The binder covered a largely helical surface of SoxS, a transcriptional regulator from Enterobacterales, where an exposed tryptophan and nearby aliphatic side chains lay among charged residues. The binder met this surface with its N-terminal loop and its first and fourth helices.

Target sequence: MSHQQIVQTLIEWIDEHIDQPLNIDVVARKSGYSKWYLQRMFRQVMHQTLGDYIRQRRLSMAAVELRTTQRPIFDIAMDLGYVSQQTFSRVFRREFDRTPSDYRHQISA

Starting binder sequence: NYDDLYFGEDDDLIFRLMIRFLSSPRGFRKLRRISRRFLGDDVDEIFDGVPPGSPEYDEAADELFDRLRRLARRDRRAFRRFVRELLN

This is the structural model for those sequences.
Amino acid sequence: MSHQQIVQTLIEWIDEHIDQPLNIDVVARKSGYSKWYLQRMFRQVMHQTLGDYIRQRRLSMAAVELRTTQRPIFDIAMDLGYVSQQTFSRVFRREFDRTPSDYRHQISA
Amino acid sequence: NYDDLYFGEDDDLIFRLMIRFLSSPRGFRKLRRISRRFLGDDVDEIFDGVPPGSPEYDEAADELFDRLRRLARRDRRAFRRFVRELLN
Repeated sequence: MSHQQIVQTLIEWIDEHIDQPLNIDVVARKSGYSKWYLQRMFRQVMHQTLGDYIRQRRLSMAAVELRTTQRPIFDIAMDLGYVSQQTFSRVFRREFDRTPSDYRHQISA
Repeated sequence: NYDDLYFGEDDDLIFRLMIRFLSSPRGFRKLRRISRRFLGDDVDEIFDGVPPGSPEYDEAADELFDRLRRLARRDRRAFRRFVRELLN
């Protein structure tokens, strides 16, 4: 199996489990690879760390939920593992340049 | 903690440092020398008799990663000195 095929399979698994606790120990155990080998392979293929990928995917999911549901922002933040809505809002604003509330209520073009 | 759920910033930093310094014989020697100062002389035993590119090398690298991770959590000031000396 090529590194690209292995990473693609891993990404699919991560996406299926993105709403659960994920850390390098969990992902390595699932893949059957050492943590070191896994991270090297992932960086080689994706040009970013595994942690960066997971963070970006979770924020993208939050953005979709904000636009497509009326779920309380607090519940969205808790489901993504944030300790508080305030922490979630800071991270979200850093990525999307606006608060979750502003993002939810803005009409794109 | 949010960082623990997303592979913490220390984990990413340690991984980037290990990639950089394990990529060459000179870098490997420096990483081992500096790691001995902060983790103790038994850090050399991790790679003793371990060929580069072997599965045993990957396990040795995992052990070093885990030790540096524990240093960062146990003694933040020492970990910052380790990083500063490694990059010097």

All structures and binding effects here were computational predictions, with no experimental measurements behind them. Each trial made replacements in the reference, meaning the best binder so far.

## Trial 1: Loop position 7

Phe7→Ile was predicted to be neutral. The phenylalanine had rested against the target's Asn23, Ile24, Leu50, Gly51 and Ile54, whereas isoleucine only grazed Gly81. Binder Asp12 also lost touch with target Thr49. Why these losses cost so little was unclear, and the starting design remained the reference.

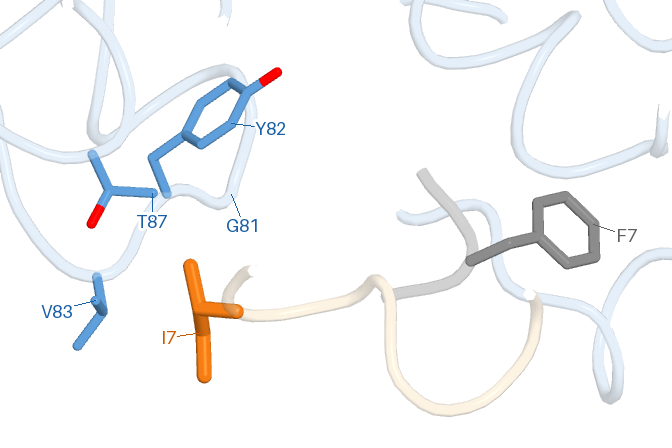
Phe7→Ile near target Gly81, Tyr82, Val83 and Thr87, with the old binder overlaid on the new pose (old side chain gray, new orange, target residues blue). Only one of the repeated predictions is pictured each time, with dashes for its possible hydrogen bonds; the description keeps to bonds found in a majority of the models.

## Trial 2: Positions 2, 15 and 58

Together, Tyr2→Trp, Phe15→Tyr and Asp58→Lys had a strongly negative predicted effect. Binder Tyr2 had lacked a steady partner, while Phe15 and Asp58 both touched target Trp36. The variant could not be placed reliably, and no single replacement could be blamed.

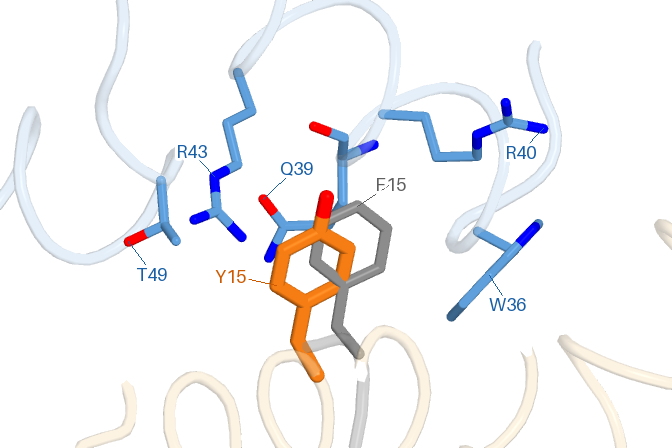
Phe15→Tyr with target Trp36, Gln39, Arg40, Arg43 and Thr49.

## Trial 3: Glutamate at 62

Asp62→Glu was predicted to be deleterious. From the fourth helix, the aspartate had lain against target Ser34 and Lys35 and hydrogen-bonded to the backbone of Lys35 and Trp36. Glutamate kept the charge but left the binding mode uncertain, suggesting that side-chain length mattered.

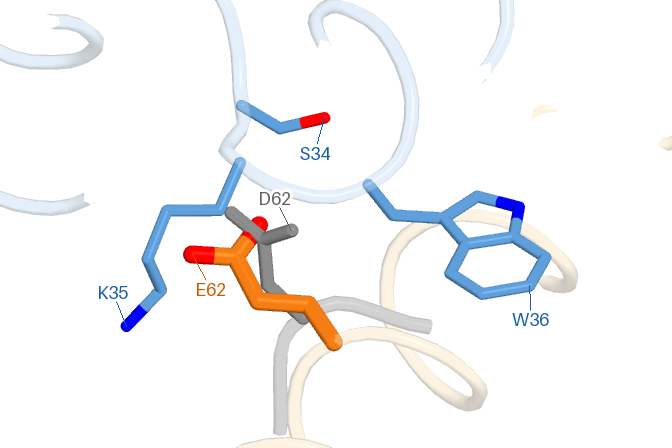
Asp62→Glu beside target Ser34, Lys35 and Trp36.

## Trial 4: Leucine at 62

The predicted effect of Asp62→Leu was strongly negative, and no dependable pose emerged. Leucine resembles aspartate in shape, but its side chain cannot accept hydrogen bonds, so it probably left the target's backbone amides without a partner.

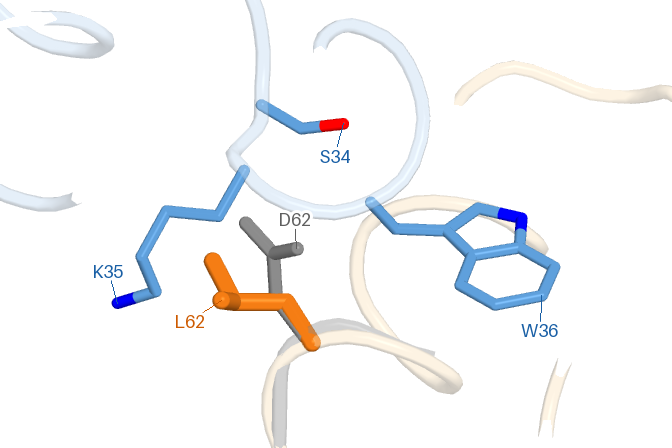
Asp62→Leu overlaid on the earlier pose, with target Ser34, Lys35 and Trp36.

## Trial 5: Tyrosine at 62

Asp62→Tyr was predicted to be deleterious, again with an unresolved pose. Tyrosine can form hydrogen bonds, but its hydroxyl sits beyond a bulky ring, presumably too far out to stand in for the aspartate.

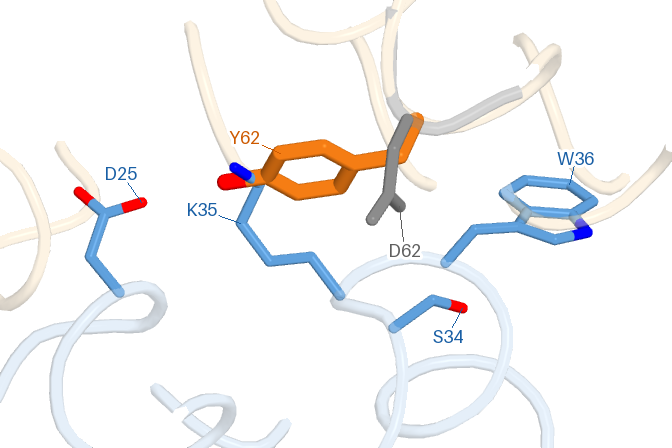
Asp62→Tyr overlaid on the earlier pose, with target Asp25, Ser34, Lys35 and Trp36.

## Trial 6: Positions 58, 61 and 62

Combining Asp58→Leu, Ala61→Leu and Asp62→Arg was predicted to be highly deleterious. All three original residues had contacted target Trp36, and the variant had no trustworthy placement. Losing binder Asp62 was a plausible cause, though the larger neighbors may have contributed.

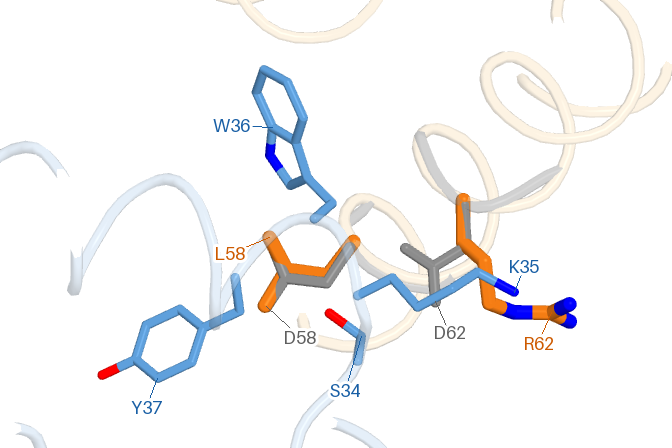
Asp62→Arg and Asp58→Leu overlaid on the earlier pose, with target Ser34, Lys35, Trp36 and Tyr37.

## Trial 7: Tyrosine at 15

On its own, Phe15→Tyr had a negative predicted effect. This first-helix ring had pressed against target Trp36 and Gln39, and adding a hydroxyl left the pose in doubt. The site may have suited a purely nonpolar ring better.

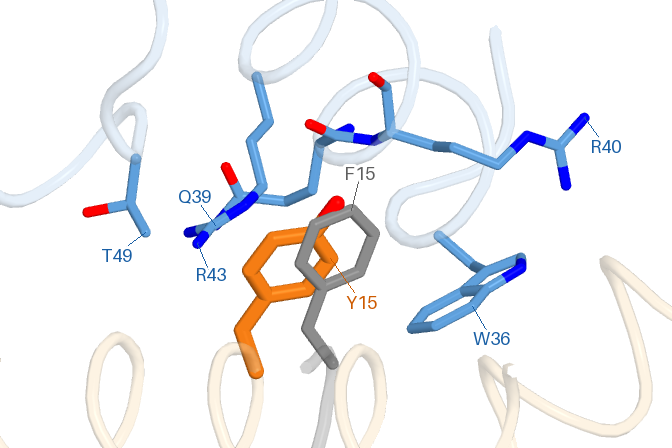
Phe15→Tyr among target Trp36, Gln39, Arg40, Arg43 and Thr49.

## Trial 8: Positions 12, 19 and 58

Asp12→Asn, Ile19→Tyr and Asp58→Pro were jointly predicted to be beneficial. Binder Asp12 had touched target Thr49 while sitting near the like-charged Asp52. The uncharged asparagine hydrogen-bonded to both and contacted Gly51, plausibly turning repulsion into attraction.

Binder Tyr19 kept isoleucine's contacts with target Trp36 and Arg43 and added Arg40, a reasonable partner for an aromatic ring. Pro58 only brushed target Ser34, Trp36 and Tyr37. Elsewhere, binder Phe15 gained target Thr49, and Phe65 left target Lys35. The three replacements shared the credit and entered the reference together.

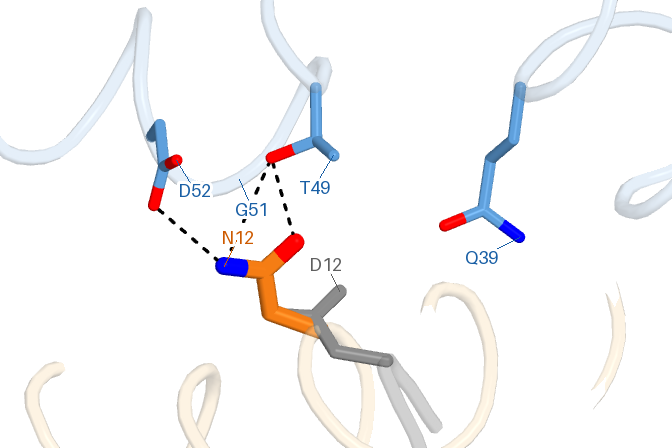
Asp12→Asn with target Gln39, Thr49, Gly51 and Asp52.

## Trial 9: Position 15 in a new background

In the updated reference, Phe15→Tyr was predicted to be strongly deleterious. Tyrosine retained the ring's contacts with target Trp36, Gln39, Arg40, Arg43 and Thr49, and added hydrogen bonds to the backbone of Gln39 and Arg40. The contacts therefore did not explain the result, although fitting a hydroxyl into so enclosed a site may have been costly.

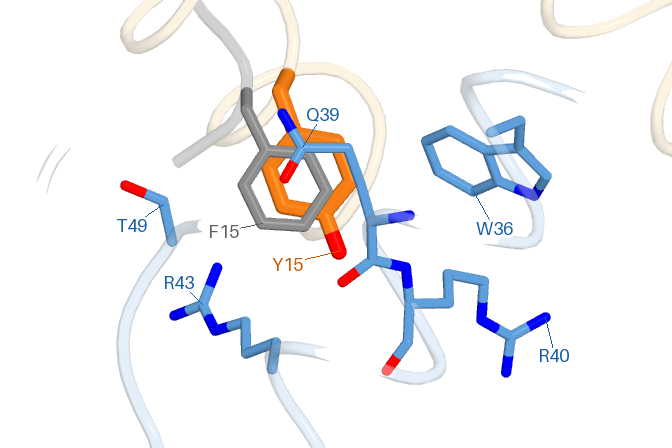
Phe15→Tyr alongside target Trp36, Gln39, Arg40, Arg43 and Thr49.

## Trial 10: Positions 18, 61 and 62

For Met18→Tyr, Ala61→Thr and Asp62→Val, the predicted effect was strongly negative. Each replaced a binder residue touching target Trp36, and the resulting pose was unreliable. Valine could not supply aspartate's hydrogen bonds, but its share of the damage was not isolated.

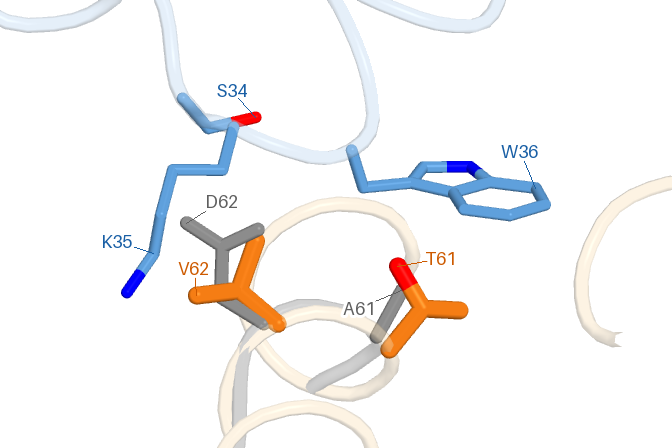
Asp62→Val and Ala61→Thr overlaid on the earlier pose, with target Ser34, Lys35 and Trp36.

## Trial 11: Glutamate at 16

Arg16→Glu had a positive predicted effect. The first-helix arginine had formed a salt bridge with target Asp52; glutamate paired with target Arg43 instead, still touching Thr49. Binder Asn12 lost its contact with target Gly51. An acid may have better suited this arginine-rich stretch of the target, and Glu16 joined the reference.

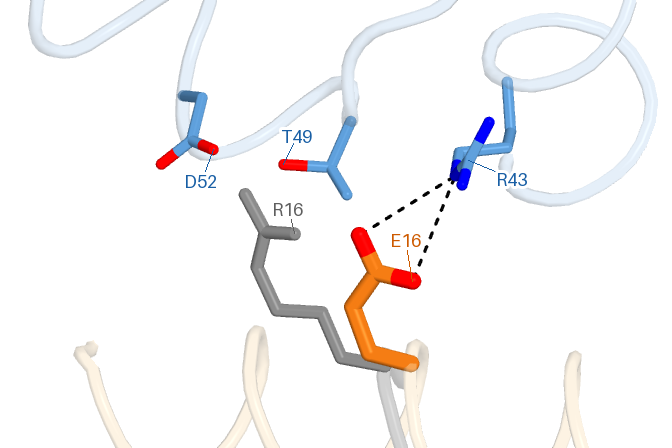
Arg16→Glu with target Arg43, Thr49 and Asp52.

## Trial 12: Arginine at 5

Leu5→Arg was predicted to be neutral. In the binder's loop, leucine had only skimmed target Pro21 and Leu22. Arginine settled against Pro21, and its backbone hydrogen-bonded to that of Leu22 and Asn23. Binder Tyr19 meanwhile lost target Trp36, perhaps offsetting the gain, and the reference kept leucine.

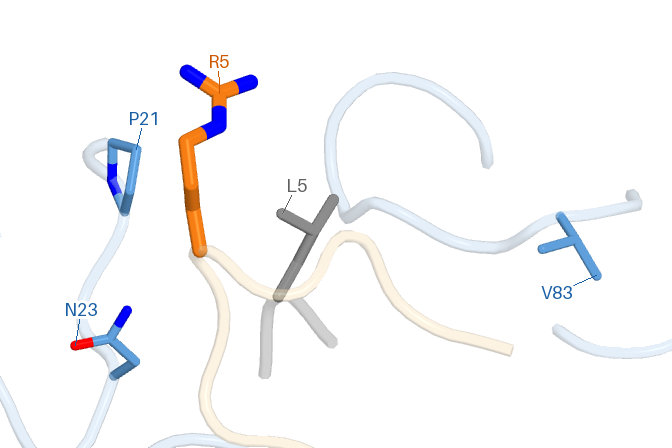
Leu5→Arg near target Pro21, Asn23 and Val83.

## Trial 13: Positions 6, 7 and 9

The set Tyr6→Glu, Phe7→Asp and Glu9→Asp was predicted to be deleterious. Binder Tyr6 had lain against target Gln20, Pro21, Arg58 and Gly81, and Phe7 against the patch around Ile24 and Leu50. Neither acid found a lasting partner, probably because small charged groups replaced the rings' packing poorly. The salt bridge from position 9 moved from target Arg94 to Arg55, the pose shifted, and binder Tyr19 lost target Trp36.

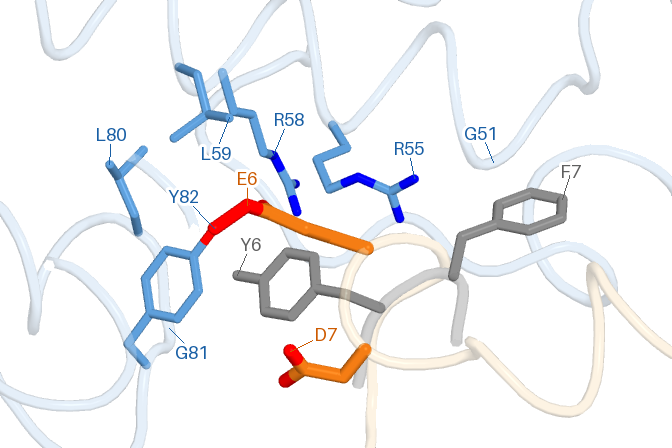
Tyr6→Glu and Phe7→Asp with target Gly51, Arg55, Arg58, Leu59, Leu80, Gly81 and Tyr82.

## Trial 14: Glutamate at 20

Arg20→Glu was predicted to be neutral and was not kept. Neither side chain at this first-helix position touched the target steadily, which likely explained why reversing the charge mattered little.

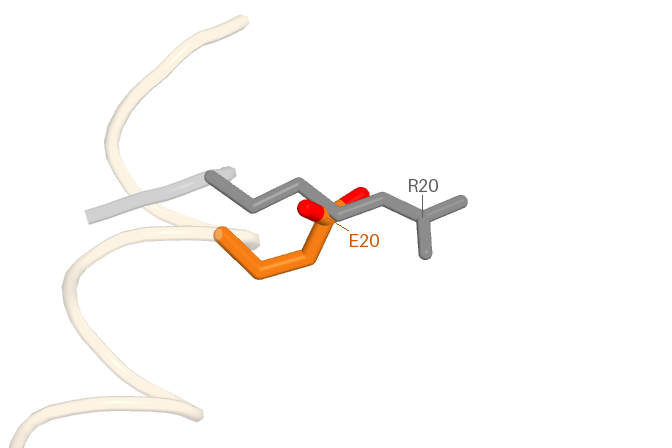
Arg20→Glu, with no target residue close enough to be drawn.

## Trial 15: Positions 7, 57 and 65

With Phe7→Ile, Tyr57→Phe and Phe65→Met together, the predicted effect was positive. This time isoleucine stayed on target Asn23, Ile24, Leu50 and Gly51, giving up only Ile54. Binder Phe57, like the tyrosine before it, merely grazed target Trp36. Position 65 switched from target Ile24 to Trp36, where a flexible methionine could plausibly mold itself to the ring.

The binder's loop also adjusted: Tyr2 gained a backbone hydrogen bond with target Gly81, Leu5 settled on Pro21, and Tyr6 exchanged Gly81 for Leu22. No replacement could be credited alone, and all three were carried forward.

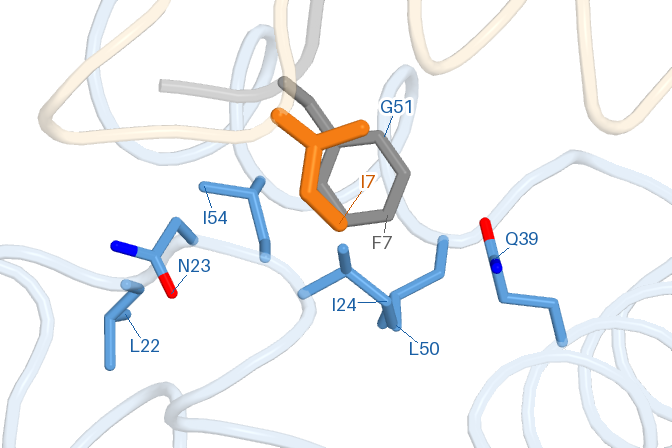
Phe7→Ile with target Leu22, Asn23, Ile24, Gln39, Leu50, Gly51 and Ile54.

## Trial 16: Positions 12, 61 and 69

Asn12→Ser, Ala61→Glu and Arg69→Asp were predicted to be strongly deleterious in combination. Serine traded asparagine's hydrogen bonds with target Thr49 and Asp52 for bonding to the Gly51 backbone. Binder Glu61 paired with target Arg40, where alanine had touched Trp36. Position 69 gave up target Asp25, bridging to Lys35 and contacting Trp36 instead. These salt bridges arose in a different pose and apparently did not compensate for the arrangement lost.

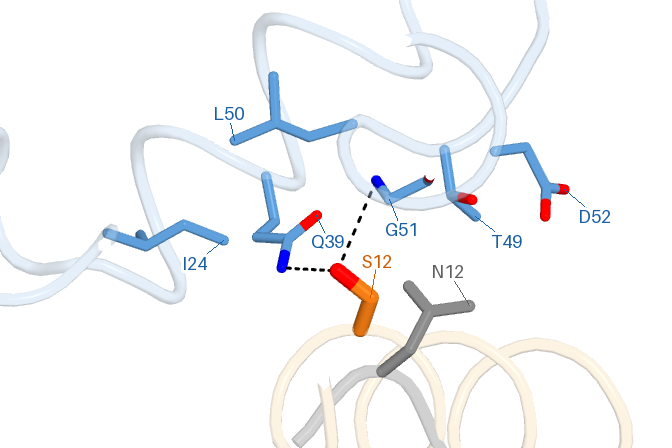
Asn12→Ser with target Ile24, Gln39, Thr49, Leu50, Gly51 and Asp52.

## Trial 17: Positions 2, 5 and 9

Tyr2→Phe, Leu5→Tyr and Glu9→Leu had a negative predicted effect, and none of the new residues held a steady contact. Gone were the backbone hydrogen bonds to target Gly81, Leu22 and Asn23, the packing on Pro21 and the salt bridge with Arg94. Binder Tyr6 also lost target Pro21, Leu22 and its hydrogen bond to Arg58, suggesting that the loop had loosened as a unit.

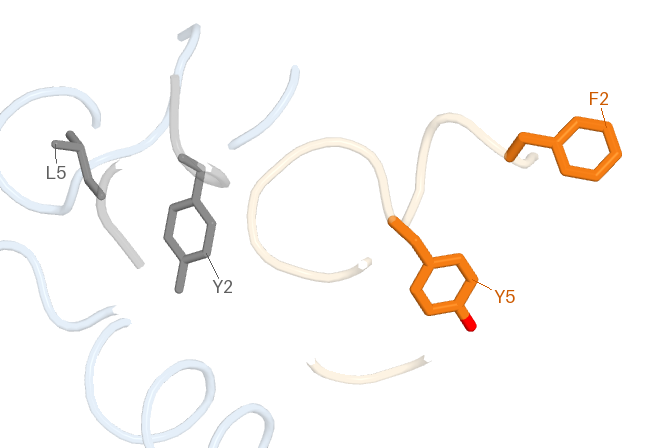
Leu5→Tyr and Tyr2→Phe, with the old binder overlaid on the new pose and no target residue near enough to be drawn.

## What the predictions favored

The best design came from trial 15 and carried Phe7→Ile, Asp12→Asn, Arg16→Glu, Ile19→Tyr, Tyr57→Phe, Asp58→Pro and Phe65→Met. It was predicted to be far better than the start, with a confidently modeled interface.

Final binder sequence: NYDDLYIGEDDNLIFELMYRFLSSPRGFRKLRRISRRFLGDDVDEIFDGVPPGSPEFPEAADELMDRLRRLARRDRRAFRRFVRELLN

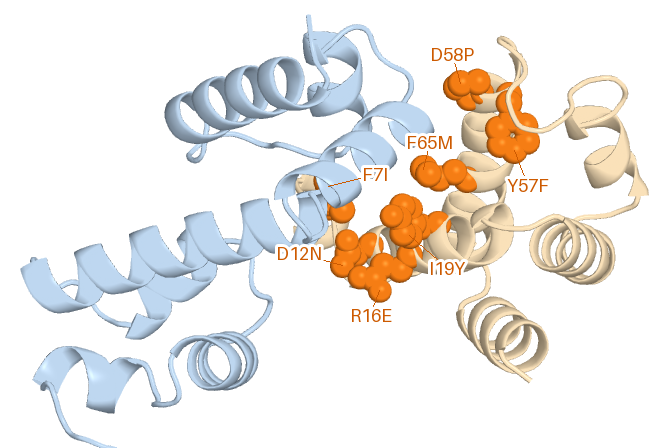
The whole final complex, with the target pale blue, the binder pale orange and side chains differing from the start as orange spheres.

The predictions favored surrounding target Trp36 with nonpolar and aromatic side chains, supplied by binder Phe15, Met18, Tyr19, Leu22, Ala61 and Met65. Beside this cluster, they favored a short acid, binder Asp62, bonded to the target backbone. Glutamate, leucine and tyrosine each fared worse there, as did tyrosine at 15.

Around that core, the preferred design put a neutral amide at 12 against target Thr49 and Asp52, and an acid at 16 against target Arg43. Binder Glu9, Asp66 and Arg69 paired with target Arg94, Lys35 and Asp25, respectively, though none was tested alone. The loop contributed backbone hydrogen bonds, Tyr6 packing and a hydrophobic residue at 7.

The changes to avoid were replacing Asp62, adding a hydroxyl at 15, swapping the loop's rings for acids, and accepting new salt bridges at the expense of the established pose.